# Antibody substitutions against ribosomal protein bS16

The target is bacterial small ribosomal subunit protein bS16.

Target sequence: MTVIRLTRMGRNKKPFYRIVVTDSRKRRDSGWIESIGYFNPVVEPKVLKIDEERYNYWLSVGAKPSEKVKKLASK

Starting antibody Fv: VH: EVQLVQSGAEVKKPGSSVKVSCKASGYTLTGYRIHWVRQAPGQSLEWIGYIFPRANIKDYNQKFKNRATLTVDNPTNTAYMELSSLRSEDTAFYYCVNQGGELYYWGQGTLVTVSS VL: DIQLTQSPSTLSASVGDRVTITCRASESNIFVIFLDVTWFQQKPGKAPKLLMYATDNLASGVPSRFSGSGSGTEFTLTISSLQPDDFATYYCQQEFFQKWSFGQGTKVEVK

Computed backbone of the complex, before any changes:
């Protein structure tokens, strides 16, 4: 199943995130299919960048966004 | 284990095209991004672009957008980089690079020499 | 568009020296805080080899004398005690929305 979720960026487990498309059945060491956004929730205003064209493509082919990603993508 | 084996060296004339192949073993290419990078002798690494067939996406460095074409042949598990309208400045080693998240696997490189 | 500049371009050193290579990003927009750097080692006639990923993580099989650090626009690769096998060229690289750019390289050569 293809999902769209947040993953922490790999440095000191800081609360910076990539928004990634991944296969929920793949092991973590297989990586992700595509990084389509970035999110920093700890600054004000929060920093968010989503590639909307890529997001909409993945939705059109049946990818399942997490609840957090849905909220971020809707604003 | 991922292994990327590239086609052999090529000598080309200005104005022609070259197509470098990159055959994967240990993985099915369509499930992963394949990047292409070149390096002129004694020079820096330069990103050309990538292809990810499962995602139906290709993207290119703007410098190469009009001359480079990236493809994957699923039956042979082989990626290709074609560069057209060759110039002497295109003389370089061309590498395919498989990226899985934060891990990188490089092909051995293909020397393309462009001379009259 | 993110450009990476390494310093120095060439570094002369002896076995046992502590070596530091700097990689600076030119981009100053609000997305620079997401920048991670990958380090590659390249020896003459060979493809680049993954050395460090995500700024400070050693790749498999890389000796612990290598370390990475940095954030924002400035990143470093450090070799705590240079060994004969470490004379090579080092490249930093970044990825942003799957687009790559490379630093121009730092050649570490015998003094």
């Amino acid at each position: 199943m293809t999902v769209i979720r947040l993953t922490r960026m790999g440095r000191n487990k800081k609360p910076f995130y990539r928004i990634v498309v991944t296969d929920s059945r793949k092991r973590r060491d297989s990586g992700w299919i595509e990084s389509i956004g970035y999110f920093n929730p700890v600054v004000e205003p929060k920093v968010l960048k989503i590639d909307e064209e890529r997001y909409n493509y993945w939705l059109s082919v049946g990818a399942k966004p997490s609840e957090k990603v849905k909220k971020l993508a809707s604003k | 284990e991922v292994q990327l084996v590239q086609s052999g060296a090529e000598v080309k004339k200005p104005g022609s095209s070259v197509k470098v192949s990159c055959k994967a073993s240990g993985y099915t290419l369509t499930g992963y991004r394949i990047h292409w990078v070149r390096q002129a002798p004694g020079q820096s690494l330069e990103w050309i672009g990538y292809i990810f067939p499962r995602a139906n996406i290709k993207d290119y460095n703007q410098k190469f957008k009009n001359r480079a074409t990236l493809t994957v042949d699923n039956p042979t598990n082989t990626a290709y980089m074609e560069l057209s309208s060759l110039r002497s400045e295109d003389t370089a080693f061309y590498y395919c690079v498989n990226q899985g998240g934060e891990l990188y696997y490089w092909g051995q490189g293909t020397l393309v020499t462009v001379s009259s | 568009d993110i450009q990476l500049t390494q310093s120095p371009s060439t570094l002369s050193a002896s076995v046992g020296d502590r070596v530091t290579i700097t990689c600076r990003a030119s981009e100053s927009n609000i997305f620079v805080i997401f920048l991670d750097v990958t380090w590659f080692q390249q020896k003459p006639g060979k493809a680049p080899k993954l050395l460090m990923y995500a700024t400070d993580n050693l790749a498999s099989g890389v000796p612990s004398r290598f370390s990475g650090s940095g954030s924002g626009t400035e990143f470093t690769l450090t070799i705590s005690s240079l060994q004969p096998d470490d004379f090579a060229t080092y490249y930093c690289q970044q990825e942003f929305f799957q687009k790559w750019s490379f630093g121009q390289g730092t050649k570490v050569e015998v003094k």

All structures and binding outcomes here are computed predictions, not experimental measurements.

## H:G101→S / L:F34→Y

This design ranks worse than the starting antibody, which remains the reference, the best design so far. (H: and L: mark the heavy and light chains, each numbered sequentially; target residues have no prefix.) In CDR-L1, L:F34 packs against M9, F16, Y38, F39, N40 and V47, while H:G101 in CDR-H3 grazes S30, G31 and W32. A hydroxyl may fit poorly at either site, but the design has no reliable pose to confirm this.

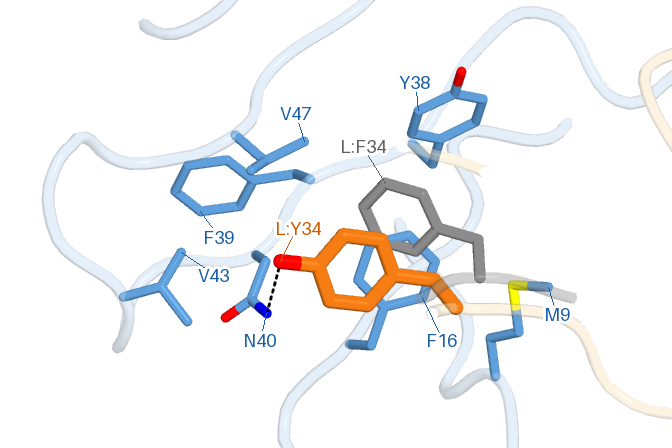
L:F34→Y near M9, F16, Y38 and V47, with the old side chain gray, the new one orange and target residues blue. Throughout, dashed lines are the polar contacts of just the one model drawn; the description keeps to bonds found in a majority of the models.

## L:F34→Q / L:F97→H

Predicted affinity decreases sharply. L:F97, in CDR-L3, normally lies against strand residues I36, G37, Y38 and K49, as well as D51. Making both phenylalanines more polar probably sacrifices nonpolar packing, although the resulting pose is uncertain.

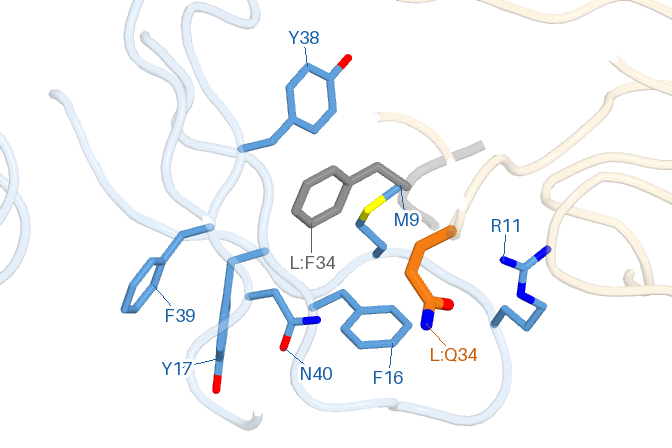
L:F34→Q, laid onto the reference pose, near M9, F16, Y38 and F39.

## H:G31→Y / L:D36→E

The pair is predicted to boost binding and becomes the reference. In CDR-H1, glycine makes no lasting contact, whereas tyrosine packs against and hydrogen-bonds to K26. L:D36 pairs with R11; the longer glutamate instead forms a salt bridge with R18, touches M9 and hydrogen-bonds to the G10 backbone. Added reach at either site could explain the gain.

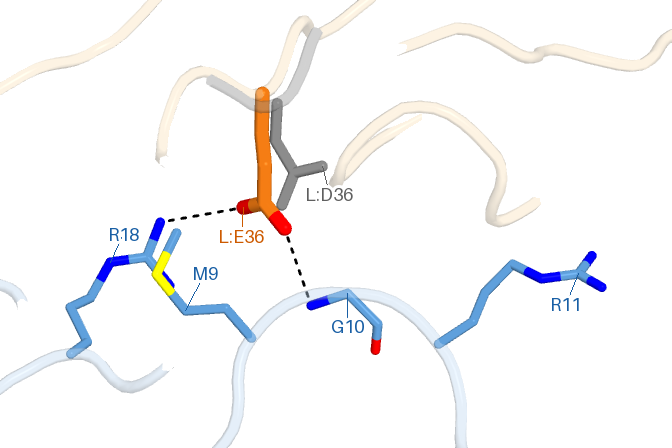
L:D36→E with M9, G10, R11 and R18.

## H:E102→Y / L:F96→W

This design ranks better, and both substitutions are carried forward. H:E102 has no steady partner, but tyrosine offers a ring to W32 and a hydrogen bond to R18. L:W96 keeps its predecessor's contact with Y38. The new CDR-H3 contacts are a plausible cause, though the two changes are not separated.

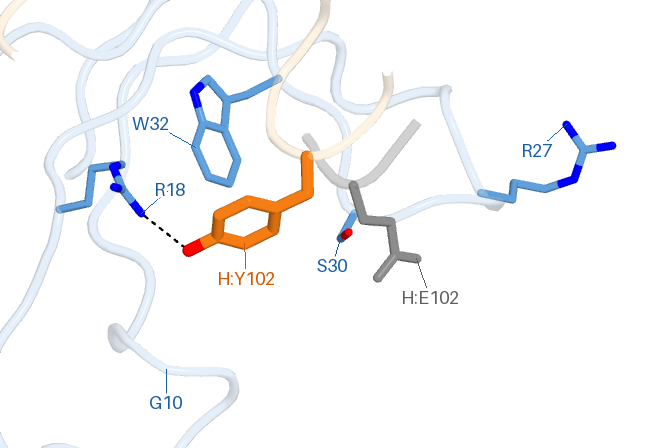
H:E102→Y near R18 and W32.

## H:Y31→D / H:I57→Y / H:G100→K

The calculation disfavors this combination, so the reference stands. H:D31 only brushes I33, and H:Y57 loses the isoleucine's packing on helix residue R54. H:K100 brings a positive charge near K26, where repulsion may add to the cost.

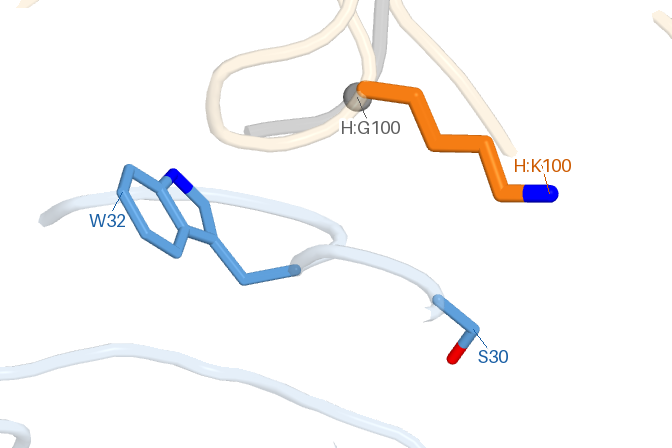
H:G100→K near S30 and W32.

## H:R33→L / L:F97→Q

These substitutions are expected to reduce affinity greatly and are dropped. Leucine cannot reproduce the side-chain hydrogen bond from H:R33 to the I33 backbone. L:Q97 gives up the phenylalanine's broad packing and merely grazes K49. Both the heavy and light chains thus lose a hold on the target's strands.

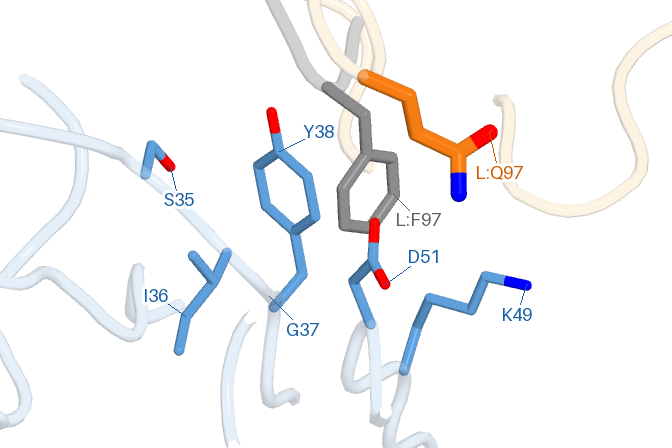
L:F97→Q near I36, G37, Y38, K49 and D51.

## H:R33→Q / H:F52→L / H:G100→K / H:L103→E

Predicted affinity increases, making this the new reference. Glutamine preserves the hydrogen bond to the I33 backbone without arginine's charge, which may suit a basic target. H:L52 touches E34 as well as I33, while H:E103 loses a contact with G31. H:K100 now packs on S30, so its earlier approach to K26 evidently depends on context. No single substitution can be credited.

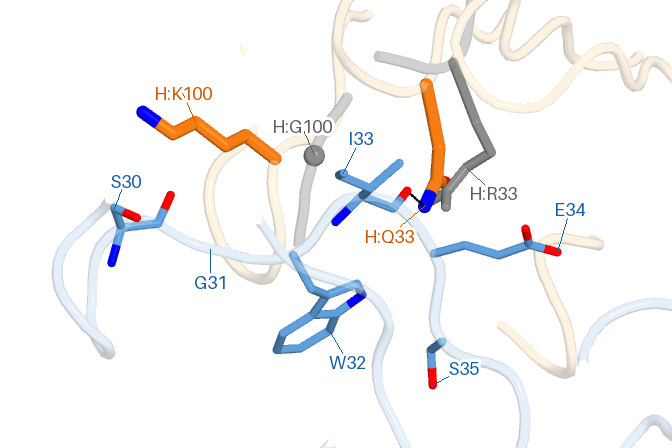
H:R33→Q and H:G100→K along S30, G31, W32 and I33.

## H:A55→Y / L:F34→W / L:E36→D / L:F97→Q

The design ranks far worse, and its pose shifts. H:Y55 gains contacts with T2 and I33, but L:W34 retains only V47 from the phenylalanine's patch. L:D36 keeps the R18 salt bridge without reaching G10, and L:Q97 engages only D51. The heavy-chain gains apparently cannot offset the lost light-chain packing.

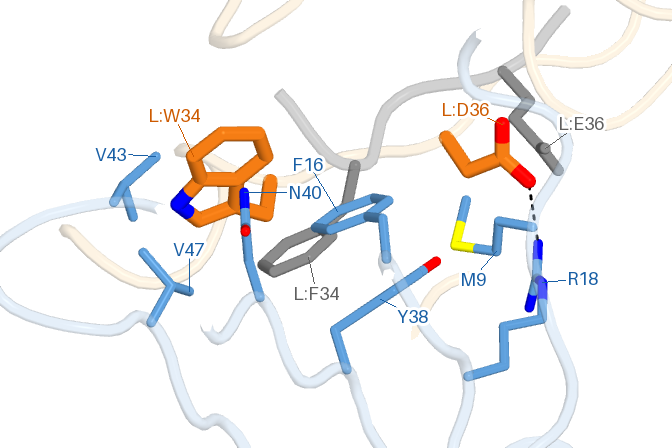
L:F34→W and L:E36→D near M9, F16, R18 and V47.

## H:Y32→F / H:I57→M / H:Y102→N / L:Y53→W

Together these are predicted to diminish binding. H:F32 keeps W32 but loses I33, while methionine preserves the R54 contact. H:N102 loses the hydrogen bond to R18, and framework residue L:W53 no longer engages R11. Tyrosine, offering both a ring and a hydroxyl, may suit these arginines, and the reference keeps it.

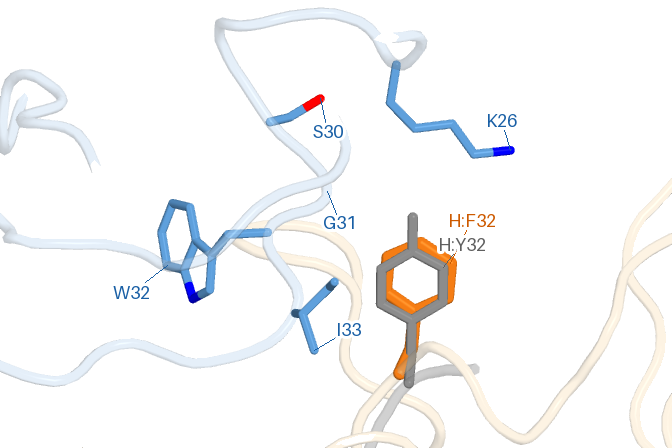
H:Y32→F near K26, W32 and I33.

## H:Q33→G / H:Y102→D / L:I30→L / L:F34→R

This set is strongly disfavored by the calculation. The pose moves, H:G33 loses the bond to I33, and H:D102 scarcely reaches W32. L:L30 gives up a marginal V47 contact. L:R34 retains only F16, plausibly because a charged group suits this largely nonpolar patch poorly.

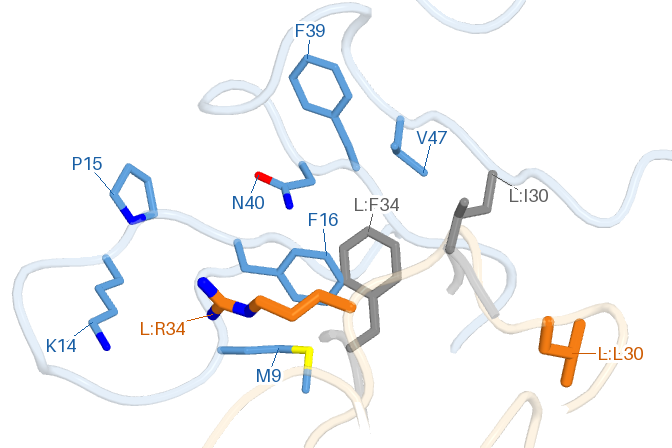
L:F34→R and L:I30→L near M9, F16, N40 and V47.

## H:Y32→I / H:A55→M / H:K100→Q / L:Y53→W

Predicted affinity is essentially unchanged, and the reference is retained. In CDR-H2, methionine extends across helix residues Y57, W58 and V61. However, H:I32 loses W32 and I33, H:Q100 only skims S30 and G31, and L:W53 trades R11 for G10. Gains and losses may cancel.

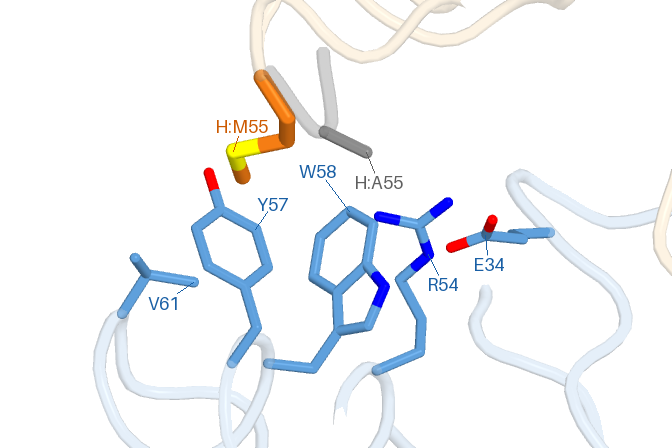
H:A55→M against Y57, W58 and V61.

## H:R54→L / L:F31→W

This design ranks about level with the reference and is not adopted. Leucine exchanges a hydrogen bond to T2 for packing on W58, keeping I33. Tryptophan adds L48 to the existing V47 and K49 contacts. Meanwhile H:Y31 loses contacts, perhaps offsetting the extra packing.

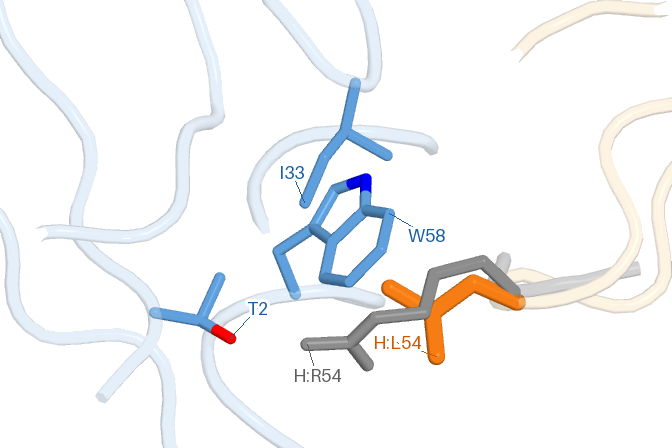
H:R54→L near T2, I33 and W58.

## L:F31→W / L:F34→T

The calculation shows no clear preference, so the reference stays. L:W31 packs only on K49, and the small L:T34 reaches just N40 and V47. New CDR-L2 interactions may compensate: L:D56 bonds to N12 and K14, and L:N57 to the R11 backbone. Phenylalanine at L:34 therefore appears replaceable in at least one setting.

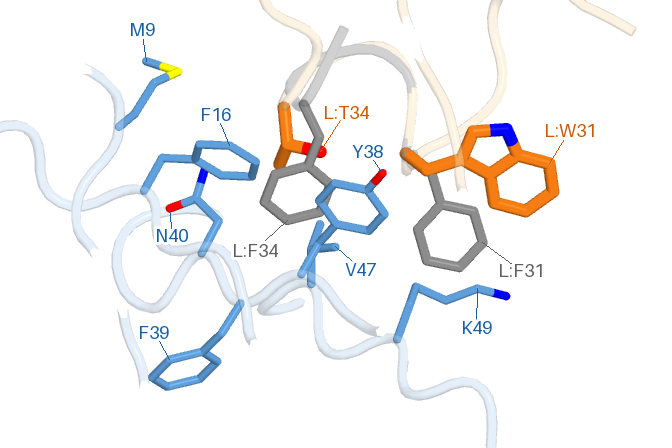
L:F34→T and L:F31→W near F16, N40, V47 and K49.

## H:G101→P / L:Y53→R / L:N57→Y

Predicted affinity decreases. Proline packs on G31 and W32, but H:Y32 loses its contacts with W32 and I33. L:R53 fails to engage R11, possibly through charge repulsion, and L:Y57 swaps a hydrogen bond to K13 for packing on R11. None is kept.

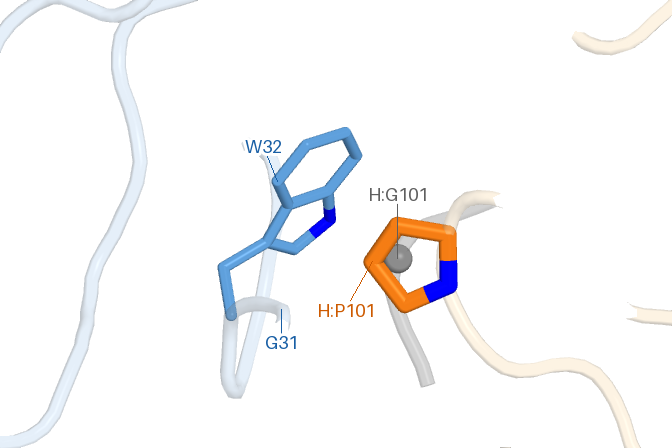
H:G101→P beside G31 and W32.

## H:L29→S / H:I57→Y / L:Q98→N

The calculation favors this design, which becomes the reference. Neither residue at H:29 makes steady contact. H:Y57 packs on R54 this time, as isoleucine does, and the shorter L:N98 preserves the hydrogen bond to the S35 backbone. L:F97 regains a backbone bond to Y38, but heavy-chain bonds to T2 and R54 disappear, so the contacts do not clearly explain the gain.

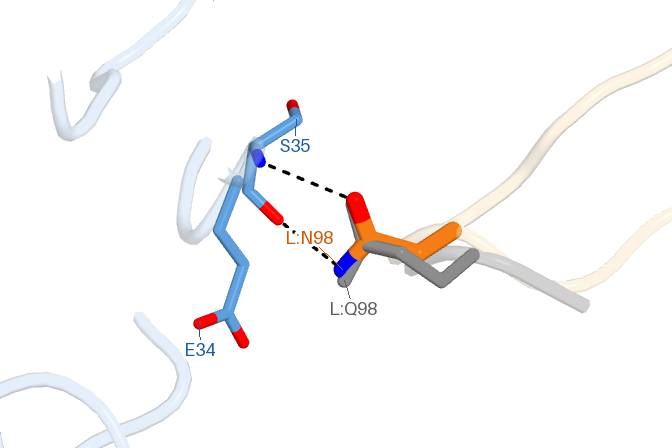
L:Q98→N beside E34 and S35.

## L:I33→V / L:N98→Y

The pair is predicted to diminish binding greatly. Valine contacts F16 instead of N40. Tyrosine keeps the S35 bond and adds another to W32, yet H:Q33 loses its bond to I33 and L:Y53 its bond to R11. The bulky ring may displace neighboring interactions.

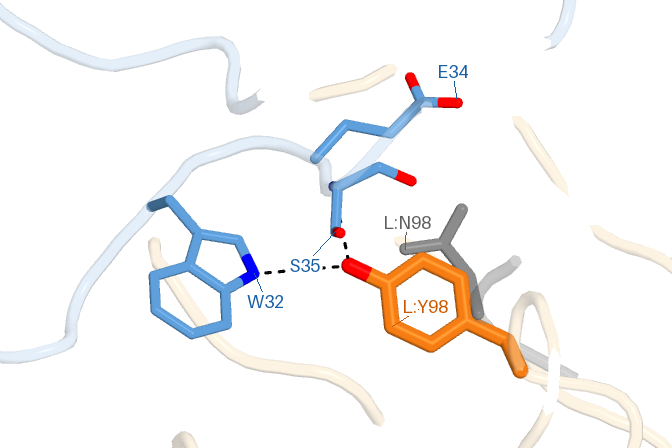
L:N98→Y near W32, E34 and S35.

## H:G101→D / L:N98→S

This design ranks worse than the reference. Aspartate packs on G31 and W32, but serine seems too short to maintain the S35 hydrogen bond. The bond from H:Q33 to I33 also disappears, leaving this strand less well anchored.

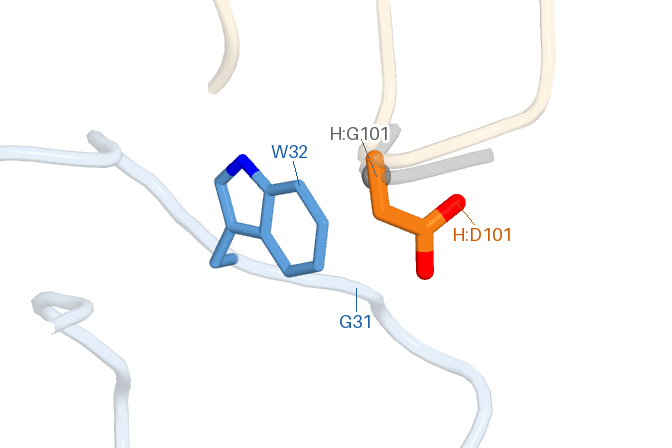
H:G101→D beside G31 and W32.

## H:G101→Y / L:Y53→Q / L:F97→H / L:N98→Y

These substitutions are expected to reduce affinity severely and are not retained. They alter the residues facing W32, R11, Y38 and S35 at once. Crowding and lost aromatic packing are possible causes, but no dependable pose emerges to distinguish them.

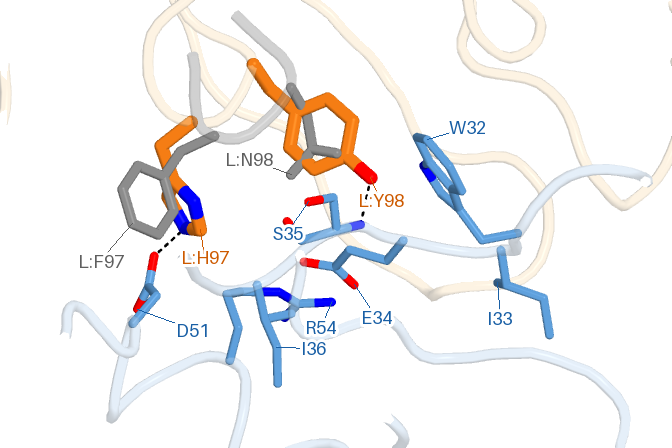
L:F97→H and L:N98→Y near W32, S35, I36 and D51.

## The final design and what bS16 favors

The best design arises from H:L29→S / H:I57→Y / L:Q98→N. It also carries H:G31→Y / H:R33→Q / H:F52→L / H:G100→K / H:E102→Y / H:L103→E / L:D36→E / L:F96→W. It ranks far better than the start, with a confidently predicted interface.

Final sequence: VH: EVQLVQSGAEVKKPGSSVKVSCKASGYTSTYYQIHWVRQAPGQSLEWIGYILPRANYKDYNQKFKNRATLTVDNPTNTAYMELSSLRSEDTAFYYCVNQKGYEYYWGQGTLVTVSS VL: DIQLTQSPSTLSASVGDRVTITCRASESNIFVIFLEVTWFQQKPGKAPKLLMYATDNLASGVPSRFSGSGSGTEFTLTISSLQPDDFATYYCQQEWFNKWSFGQGTKVEVK

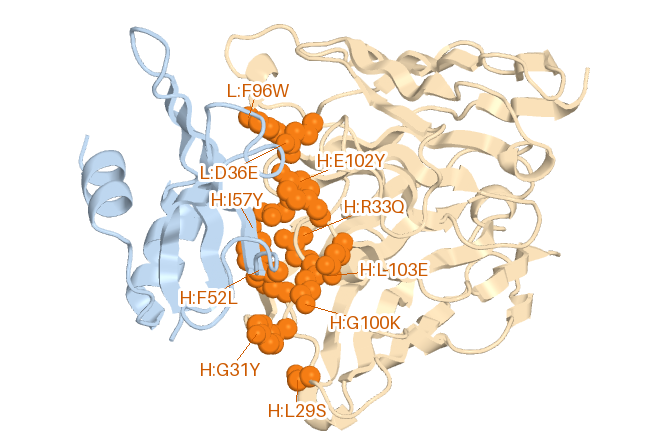
The final complex, with the target pale blue, the antibody pale orange and substituted side chains as orange spheres.

The predictions favor an aromatic core in the light chain: L:F97 across I36, G37, Y38 and K49, L:W96 against Y38, and L:F34 on the patch around M9, F16 and V47. In the heavy chain, tyrosines at H:31, H:32 and H:102 cover K26, W32 and I33, while H:A55 and H:Y57 meet the helix.

Around this core, the calculation favors amides at H:33 and L:98 that hydrogen-bond to the I33 and S35 backbone. The target's basic residues find acidic or polar partners: L:E36 and L:E95 at R18, L:D56 and L:N57 at K13, and L:Y53 at R11.

The predictions argue against replacing L:F97 or H:G101, putting tyrosine at L:98, or removing hydrogen bonding at H:33. L:F34 is also best kept, although one threonine design holds level. Because substitutions always come in groups, these preferences are inferences, and a new contact deserves to be weighed against those lost elsewhere.